The target is a tail protein from Alphaproteobacteria.

Target sequence: MREQSNSLKIVSAVAPGAYTADVAPVTIDRQGFSSVTFAVHVGAGGITFNGTNKIEFVLEESYDGEDWTDVLAKDVVGLDLTDDDGIVLALKTAHANPTVTKFGYIGDARYVRLTTDFSGTHGTATPLSAVAIFGRPAQAPVT

Starting antibody Fv, numbered sequentially along each chain: VH: QVQLQQSGPELVRPGVSVKISCKGSGYTFADYDMHWVKQSHAESLEWIGVIIPKIGKANYNQKFKDKATMTVDISSSTAYLELARLTSEDSAIYYCARRKSARSGFAYWGQGTLVTVSS VL: DIVMTQTPKFLLVSAGDKVTITCKASQSVNKYLTWYQQKPGQSPKLLIYYASNRYTGVPDRFTGSGYGTDFTFTISTVQAEDLAVYFCQQNYNKPYTFGGGTKVEIK

In silico complex, binder last:
């Protein structure tokens, strides 16, 4: 059976917790990796989300670690994105059950981060977390 | 409960330098950039620049590059704006400010520091 | 530098009136457009960010819209406490720049 745990690098992208406001983003340095995978876990609870009272998860990129821009839809895999606004997940309708959302970043920027943008009124905290996963070439067969 | 608390008003003569402080509380100071804004009158706001606390690197609006120096002291959670060789044109209210997120302008503002240069 | 042209410069209105303020950017700022309220003697207060997102605690009567170069800020039913100067700001490219402000007075 093939060992996978030693072939992955996993870091926190959004610290686990229950939140009513934006979480401080974590800068992810993808030096030497062609891609990074994110897993976003949103628990049950929080408010009744709508178009005004919402949480938007925004993937951002930076070439220098200082200036950040929204990731383009073409640079995200695993989601059917149509806009270049960096939004990879939006809690803007009822969210009754826990969910996990997975997507990959395949753009050219060295730095990425996943931000949590709370708009409107959040009287009840929403459980959420995210991790970022880097693969090693050990998954490729050696001939 | 993010709060930005600035130092008090300054009344100075032309040619002197002044250093304004901004103490941040209610958040991890090093995790967020600090911005400075000049208000010359009720309808004139100008962005001076931004400083990144973790590396101490500042980016200035070119208009202020020879006038302003921004620094930080992470251990005291305090940002500083120094204004050199003051003239009457430097009389203004100076604010420190912090963004909510990269998508926003400034959600948190200091109370402002009035600098008056008597000419 | 991106120039933000804000109109009108002054409005005198009655309580209950609709207020509309526009900002035009000299080049596209996408949705990176913020609206502030500054009451006399106070620091600016963020109302709307990312063109249309309402900041926490901001009443429903304040709305924003727009994309690219043309942005609109609206107070649907103005109240006496809305006496202030309102500013737009782009946060797309440094240096971040502000509109010239709109003074709103209530009779």
């Amino acid at each position: 059976m093939r060992e996978q745990s030693n072939s992955l690098k996993i870091v926190s992208a959004v610290a686990p917790g229950a939140y009513t406001a934006d979480v401080a983003p974590v800068t992810i340095d993808r030096q030497g990796f062609s891609s990074v995978t994110f897993a976003v876990h949103v628990g049950a609870g929080g408010i009744t989300f709508n178009g005004t009272n919402k949480i938007e998860f925004v993937l951002e990129e930076s070439y220098d670690g200082e200036d950040w821009t929204d990731v383009l839809a073409k640079d995200v895999v695993g989601l059917d994105l149509t806009d270049d606004d960096g939004i990879v997940l939006a809690l803007k309708t009822a969210h009754a059950n826990p969910t996990v959302t997975k997507f990959g970043y395949i753009g050219d920027a060295r730095y990425v981060r996943l931000t949590t943008d709370f708009s409107g009124t959040h009287g009840t905290a929403t459980p959420l977390s995210a991790v970022a996963i880097f693969g090693r070439p050990a998954q490729a067969p050696v001939t | 409960q993010v709060q930005l608390q600035q130092s008090g008003p300054e009344l100075v003569r032309p040619g002197v330098s002044v250093k304004i402080s901004c103490k941040g509380s209610g958040y991890t100071f090093a995790d967020y950039d600090m911005h400075w804004v000049k208000q010359s009158h009720a309808e004139s706001l100008e962005w001076i620049g931004v400083i990144i606390p973790k590396i101490g690197k500042a980016n200035y609006n070119q208009k202020f590059k020879d006038k302003a120096t921004m620094t930080v002291d992470i251990s005291s959670s305090t940002a500083y704006l120094e204004l050199a060789r003051l003239t009457s044109e430097d009389s203004a209210i100076y604010y420190c400010a912090r963004r909510k997120s990269a998508r926003s302008g400034f959600a948190y503002w200091g109370q402002g520091t009035l600098v008056t240069v008597s000419s | 530098d991106i120039v933000m042209t804000q109109t009108p410069k002054f409005l005198l209105v009655s309580a209950g009136d609709k207020v509309t303020i526009t900002c035009k950017a000299s080049q596209s700022v996408n949705k990176y457009l913020t609206w502030y309220q500054q009451k006399p003697g106070q620091s600016p207060k963020l109302l709307i960010y990312y063109a249309s997102n309402r900041y926490t605690g901001v009443p429903d009567r304040f709305t924003g819209s727009g994309y690219g170069t043309d942005f609109t800020f609206t107070i649907s039913t103005v109240q006496a406490e809305d006496l202030a100067v309102y500013f737009c700001q782009q946060n797309y490219n440094k240096p971040y720049t502000f509109g010239g402000g709109t003074k709103v007075e209530i009779k």

Every structure here is computed, and every verdict on binding comes from a prediction, not a measurement.

## Design 1: heavy-chain K100R + A102R

Heavy-chain K100 formed salt bridges with the target's D22 and D117 and hydrogen-bonded to its F118 backbone, while A102 grazed target E60 and R113. Changing both to arginine gave a predicted loss against the starting design.

R100 kept the lysine's contacts, and R102 packed against target E60 and W68, hydrogen-bonding to the W68 backbone. Positive charge near target R113 may have been the cost, though neither mutation was tested alone.

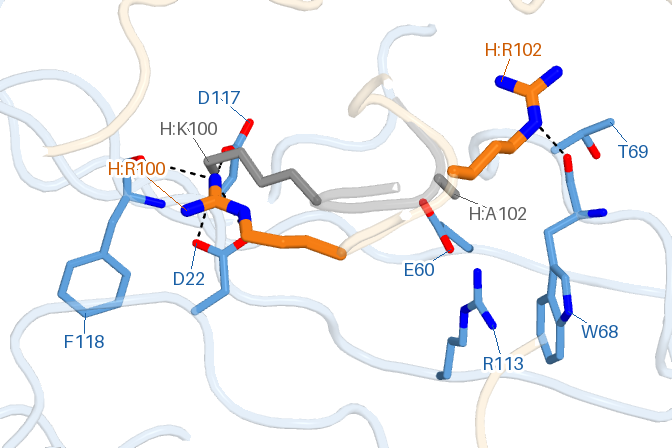
Heavy-chain K100R + A102R near target D22, E60, W68, R113 and D117, with old side chains gray, new ones orange and target residues blue. Throughout, dashed lines are the polar contacts of just the one model drawn; the description keeps to bonds found in a majority of the models.

## Design 2: heavy-chain R103F

Heavy-chain R103 paired with the target's E56 and D117 and rested against its V58. With phenylalanine there, the modelled interface deteriorated sharply.

No reliable pose emerged. A nonpolar ring probably left these acidic residues without a suitable partner.

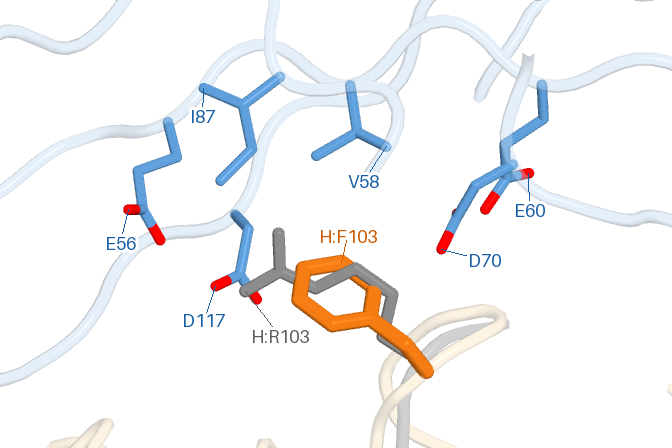
Heavy-chain R103F beside target E56, V58 and D117.

## Design 3: heavy-chain A102P + light-chain N91H

Heavy-chain A102 sat at the edge of target E60 and R113, and light-chain N91 had no consistent target contact. The double mutant scored far below the incumbent.

Its placement was uncertain. Proline might have distorted CDR-H3, but the histidine could also have been responsible.

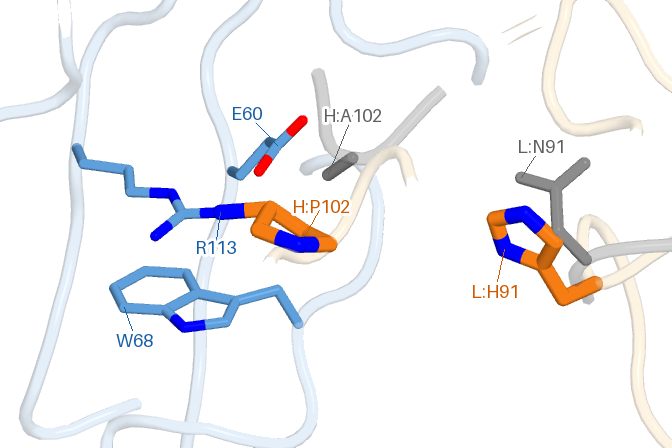
Heavy-chain A102P + light-chain N91H with target E60, W68 and R113.

## Design 4: light-chain Y49W

Light-chain Y49, a framework residue, packed against target D117 and hydrogen-bonded to D117, S119 and the F118 backbone. Tryptophan was predicted to diminish binding greatly.

The complex had no dependable pose. The larger ring lacks tyrosine's hydroxyl and probably could not reproduce those bonds.

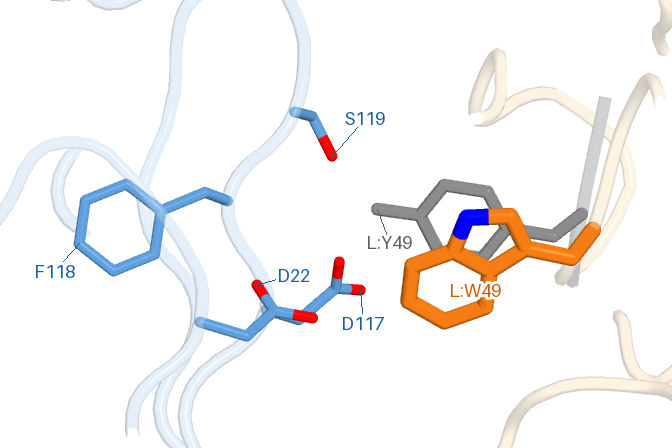
Light-chain Y49W alongside target D117, F118 and S119.

## Design 5: heavy-chain R103H

Histidine replaced heavy-chain R103, the partner of target E56, V58 and D117. It came out behind in the prediction.

H103 still leaned on target V58 and hydrogen-bonded to D70 and D117, but the salt bridges were gone. Being polar yet mostly neutral may explain why it cost less than phenylalanine.

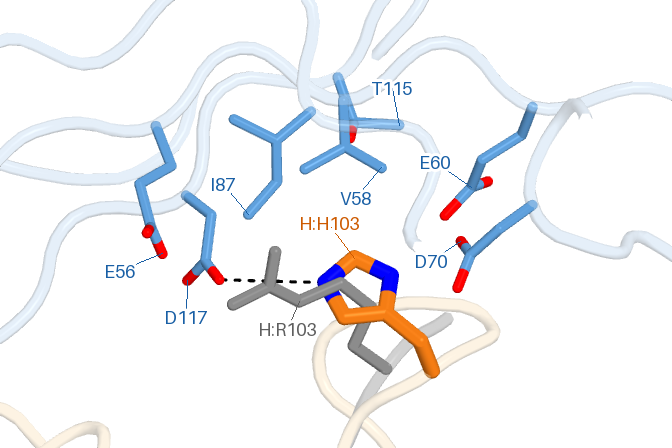
Heavy-chain R103H among target E56, V58, D70 and D117.

## Design 6: heavy-chain G56S + light-chain R54F

Heavy-chain G56 made no lasting target contact, and light-chain R54 shared a backbone-to-backbone hydrogen bond with target G120. The pair produced a predicted gain and became the incumbent.

F54 preserved that bond and added packing against target T52, while S56 stayed out of contact. The new packing is the likelier explanation, although the serine's contribution was not separated.

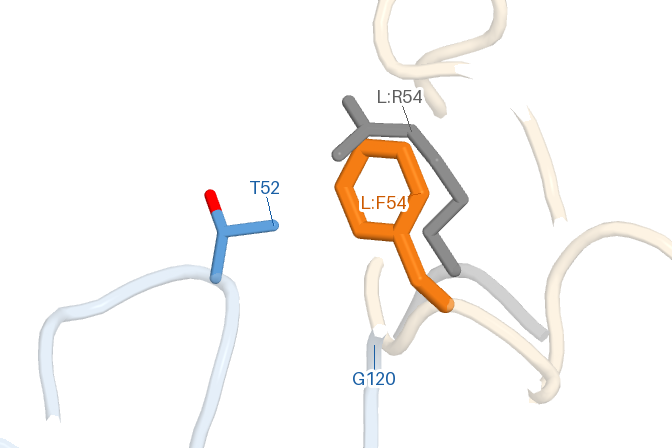
Light-chain R54F with target T52 and G120.

## Design 7: light-chain Y49F + F54I

Light-chain Y49 hydrogen-bonded along target D117 to S119, and F54 touched T52 and G120. Mutating both brought a large predicted loss.

No convincing pose was found. Losing the Y49 hydroxyl is a plausible cause, consistent with Y49W, but isoleucine may also have fitted poorly.

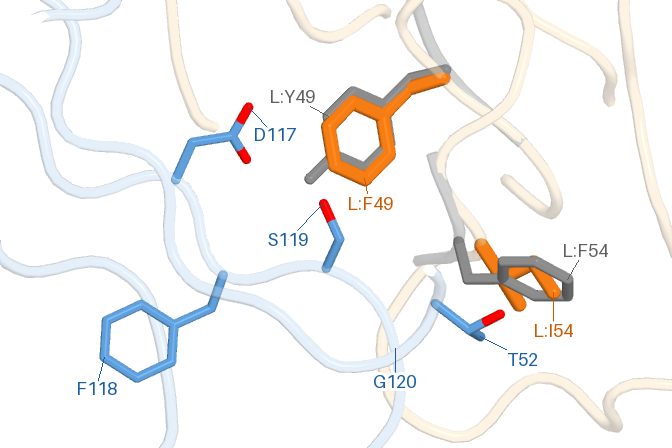
Light-chain Y49F + F54I, overlaid on the earlier design's pose, with target T52, D117, S119 and G120.

## Design 8: heavy-chain K100W + light-chain Y50N

Heavy-chain K100 bridged target D22 and D117, whereas light-chain Y50 only brushed D70 and D85. This design fell far behind in the prediction.

Its binding geometry was unresolved. Putting a bulky, neutral ring between acidic residues seems the stronger suspect, without clearing Y50N.

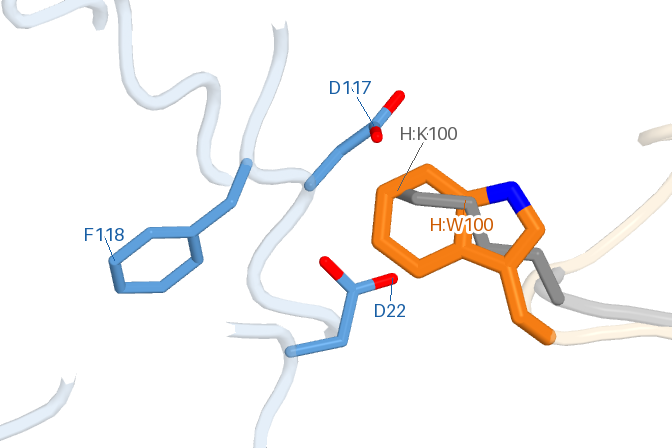
Heavy-chain K100W, overlaid on the earlier design's pose, with target D22, D117 and F118.

## Design 9: heavy-chain D33F + A102Y

Heavy-chain D33 had no regular target partner, and A102 lightly met target E60 and R113. With aromatics at both positions, the design scored well below the incumbent.

No trustworthy pose was available to explain this. Either ring might have crowded the heavy-chain loops.

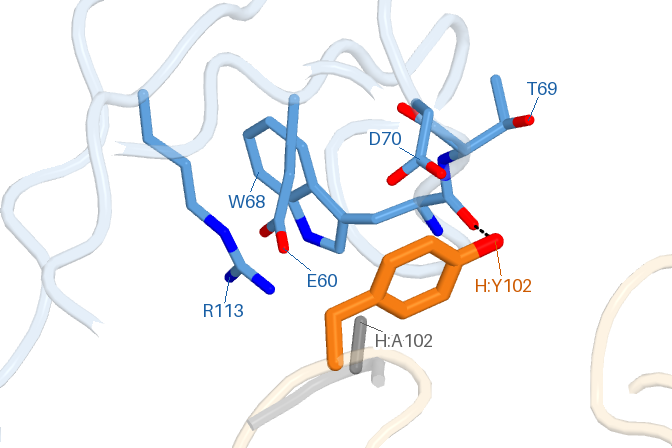
Heavy-chain A102Y near target E60, W68 and R113.

## Design 10: heavy-chain A102E + light-chain T56N

Heavy-chain A102 skimmed target E60 and R113, and light-chain T56 by now only grazed target G120. The modelled interface improved, and both mutations were carried forward.

E102 packed against target E60 and W68 and formed a salt bridge with R113. N56 remained loosely against target G120, T121 and H122. Elsewhere, heavy-chain R103 gained packing with target I87, and light-chain K94 lost its salt bridge to target D67. Charge pairing with R113 probably helped, though N56 may share the credit.

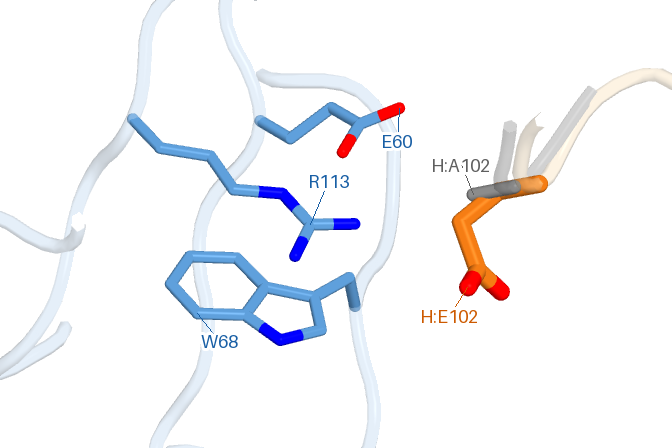
Heavy-chain A102E with target E60, W68 and R113.

## Design 11: light-chain Y50Q + F54W

Light-chain Y50 lay just within reach of target D70 and D85, while F54 engaged T52 and G120. The result was a predicted loss.

W54 kept the phenylalanine's contacts, and Q50 brushed target D117. Heavy-chain R103 traded its contacts with target E56, D117 and I87 for a salt bridge to D70. That rearrangement may have outweighed the salt bridges regained from heavy-chain K57 to target E66 and light-chain K94 to target D67.

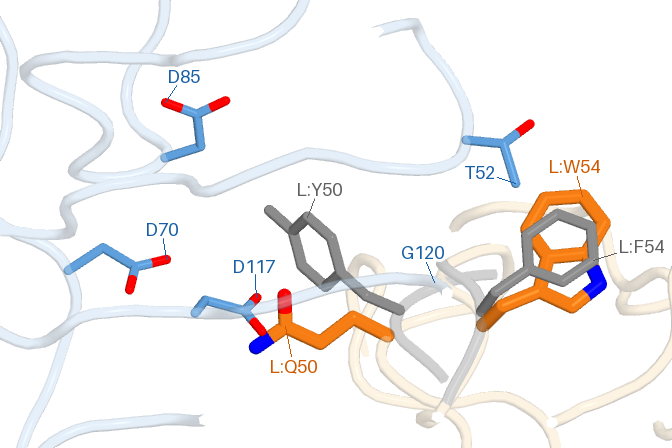
Light-chain Y50Q + F54W with target T52, D70, D85, D117 and G120.

## Design 12: heavy-chain K100Y + E102I

Heavy-chain K100 paired with target D22 and D117, and E102 with target R113. Neutral replacements were predicted to diminish binding substantially.

Y100 still packed against target D22, and I102 against E60 and W68, but their salt bridges and the bond to the F118 backbone vanished. Light-chain N53 also lost its hydrogen bond to target S119, while light-chain K94 regained target D67. Packing apparently could not stand in for matched charges.

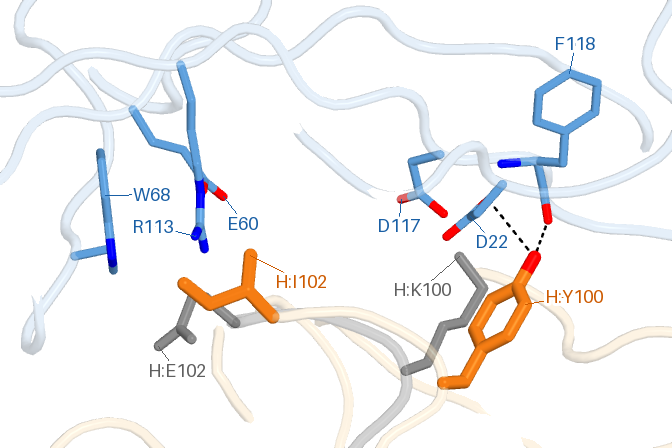
Heavy-chain K100Y + E102I with target D22, E60, W68, R113 and D117.

## Design 13: light-chain Y32F

Light-chain Y32 hydrogen-bonded to target D70. Removing its hydroxyl was predicted to boost binding, making this design the incumbent.

F32 made only glancing contact with D70, so the contacts do not explain the gain. Perhaps the original bond did not repay the cost of stripping water from its partners.

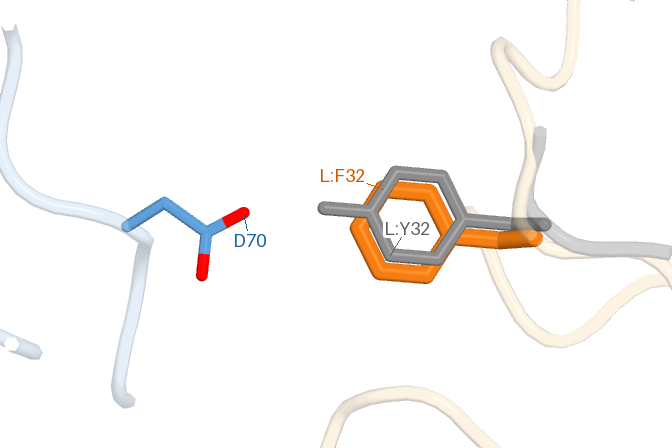
Light-chain Y32F beside target D70.

## Design 14: heavy-chain S101H + light-chain Y50L

Heavy-chain S101 had slight contact with target D22, as did light-chain Y50 with target D70 and D85. The modelled interface deteriorated markedly.

H101 packed against and hydrogen-bonded to target D117, which L50 also grazed. However, heavy-chain E102 lost its packing with target E60, and heavy-chain R103 its hydrogen bond to the target's D85 backbone. Either mutation may have nudged CDR-H3 out of place.

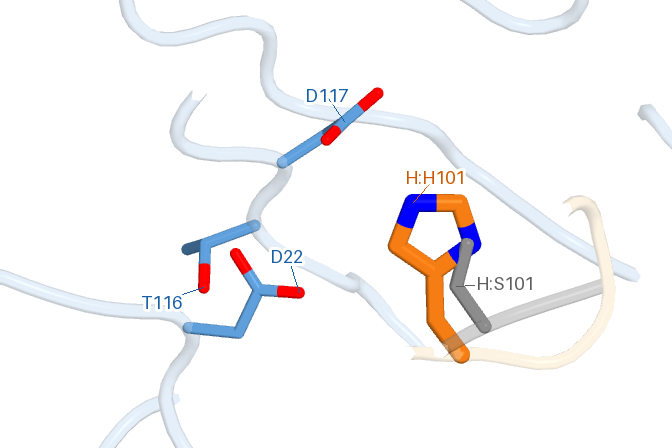
Heavy-chain S101H with target D22, T116 and D117.

## Design 15: heavy-chain E102R + light-chain F54R

Heavy-chain E102 contacted target E60, W68 and R113, and light-chain F54 met target T52 and G120. Arginine at both sites scored far below the incumbent.

The pose was too uncertain to read. Reversing the charge facing target R113 and removing the ring beside T52 may both have hurt.

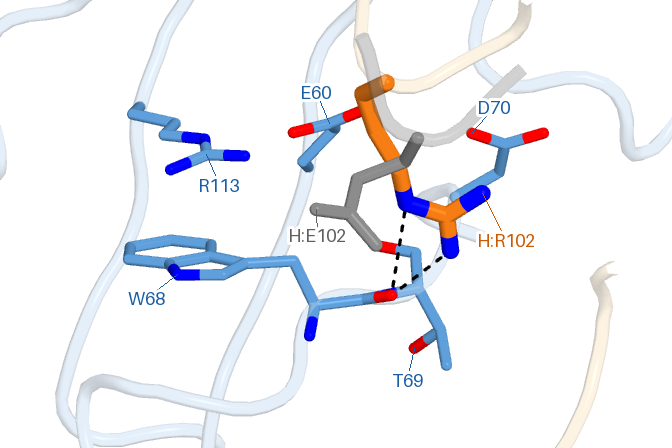
Heavy-chain E102R near target E60, W68 and R113.

## What this target wants

Design 13 was the best overall, far ahead of the start in the prediction and with a confidently modelled interface. It carried heavy-chain G56S + A102E and light-chain Y32F + R54F + T56N.

Final sequences: VH: QVQLQQSGPELVRPGVSVKISCKGSGYTFADYDMHWVKQSHAESLEWIGVIIPKISKANYNQKFKDKATMTVDISSSTAYLELARLTSEDSAIYYCARRKSERSGFAYWGQGTLVTVSS VL: DIVMTQTPKFLLVSAGDKVTITCKASQSVNKFLTWYQQKPGQSPKLLIYYASNFYNGVPDRFTGSGYGTDFTFTISTVQAEDLAVYFCQQNYNKPYTFGGGTKVEIK

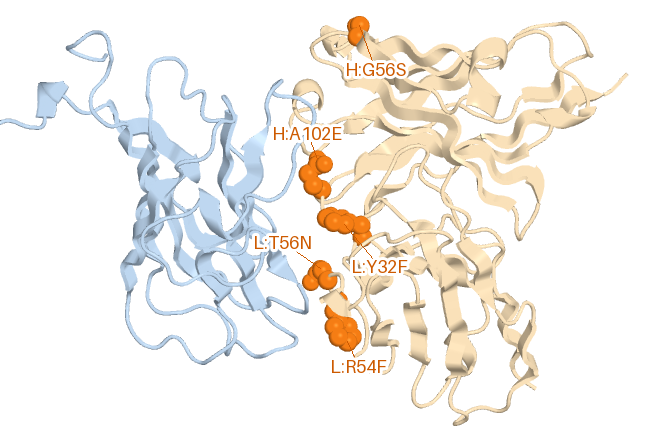
The final complex, with the target pale blue, the binder pale orange and side chains that differ from the start as orange spheres.

The predictions favored specific charges in heavy-chain CDR-H3: lysine at 100 for target D22 and D117, glutamate at 102 for target R113, and arginine at 103. R103 beat both substitutes, although its final contacts were with target V58 and the D85 backbone rather than its original salt-bridge partners. Heavy-chain I52 added packing against target E66.

On the light chain, they favored tyrosine at 49 for target D117 and the F118 backbone, and phenylalanine at 54 against target T52 and G120. Light-chain N53, never varied, contacted target K54 and S119. Phenylalanine at light-chain 32 was the only predicted gain traceable to a single mutation.

The predictions argued against replacing heavy-chain R103 or light-chain Y49. Less directly, because those mutations came in pairs, they disfavored aromatics at heavy-chain 100, arginine at heavy-chain 102 and any tested change to light-chain Y50, despite its faint contacts.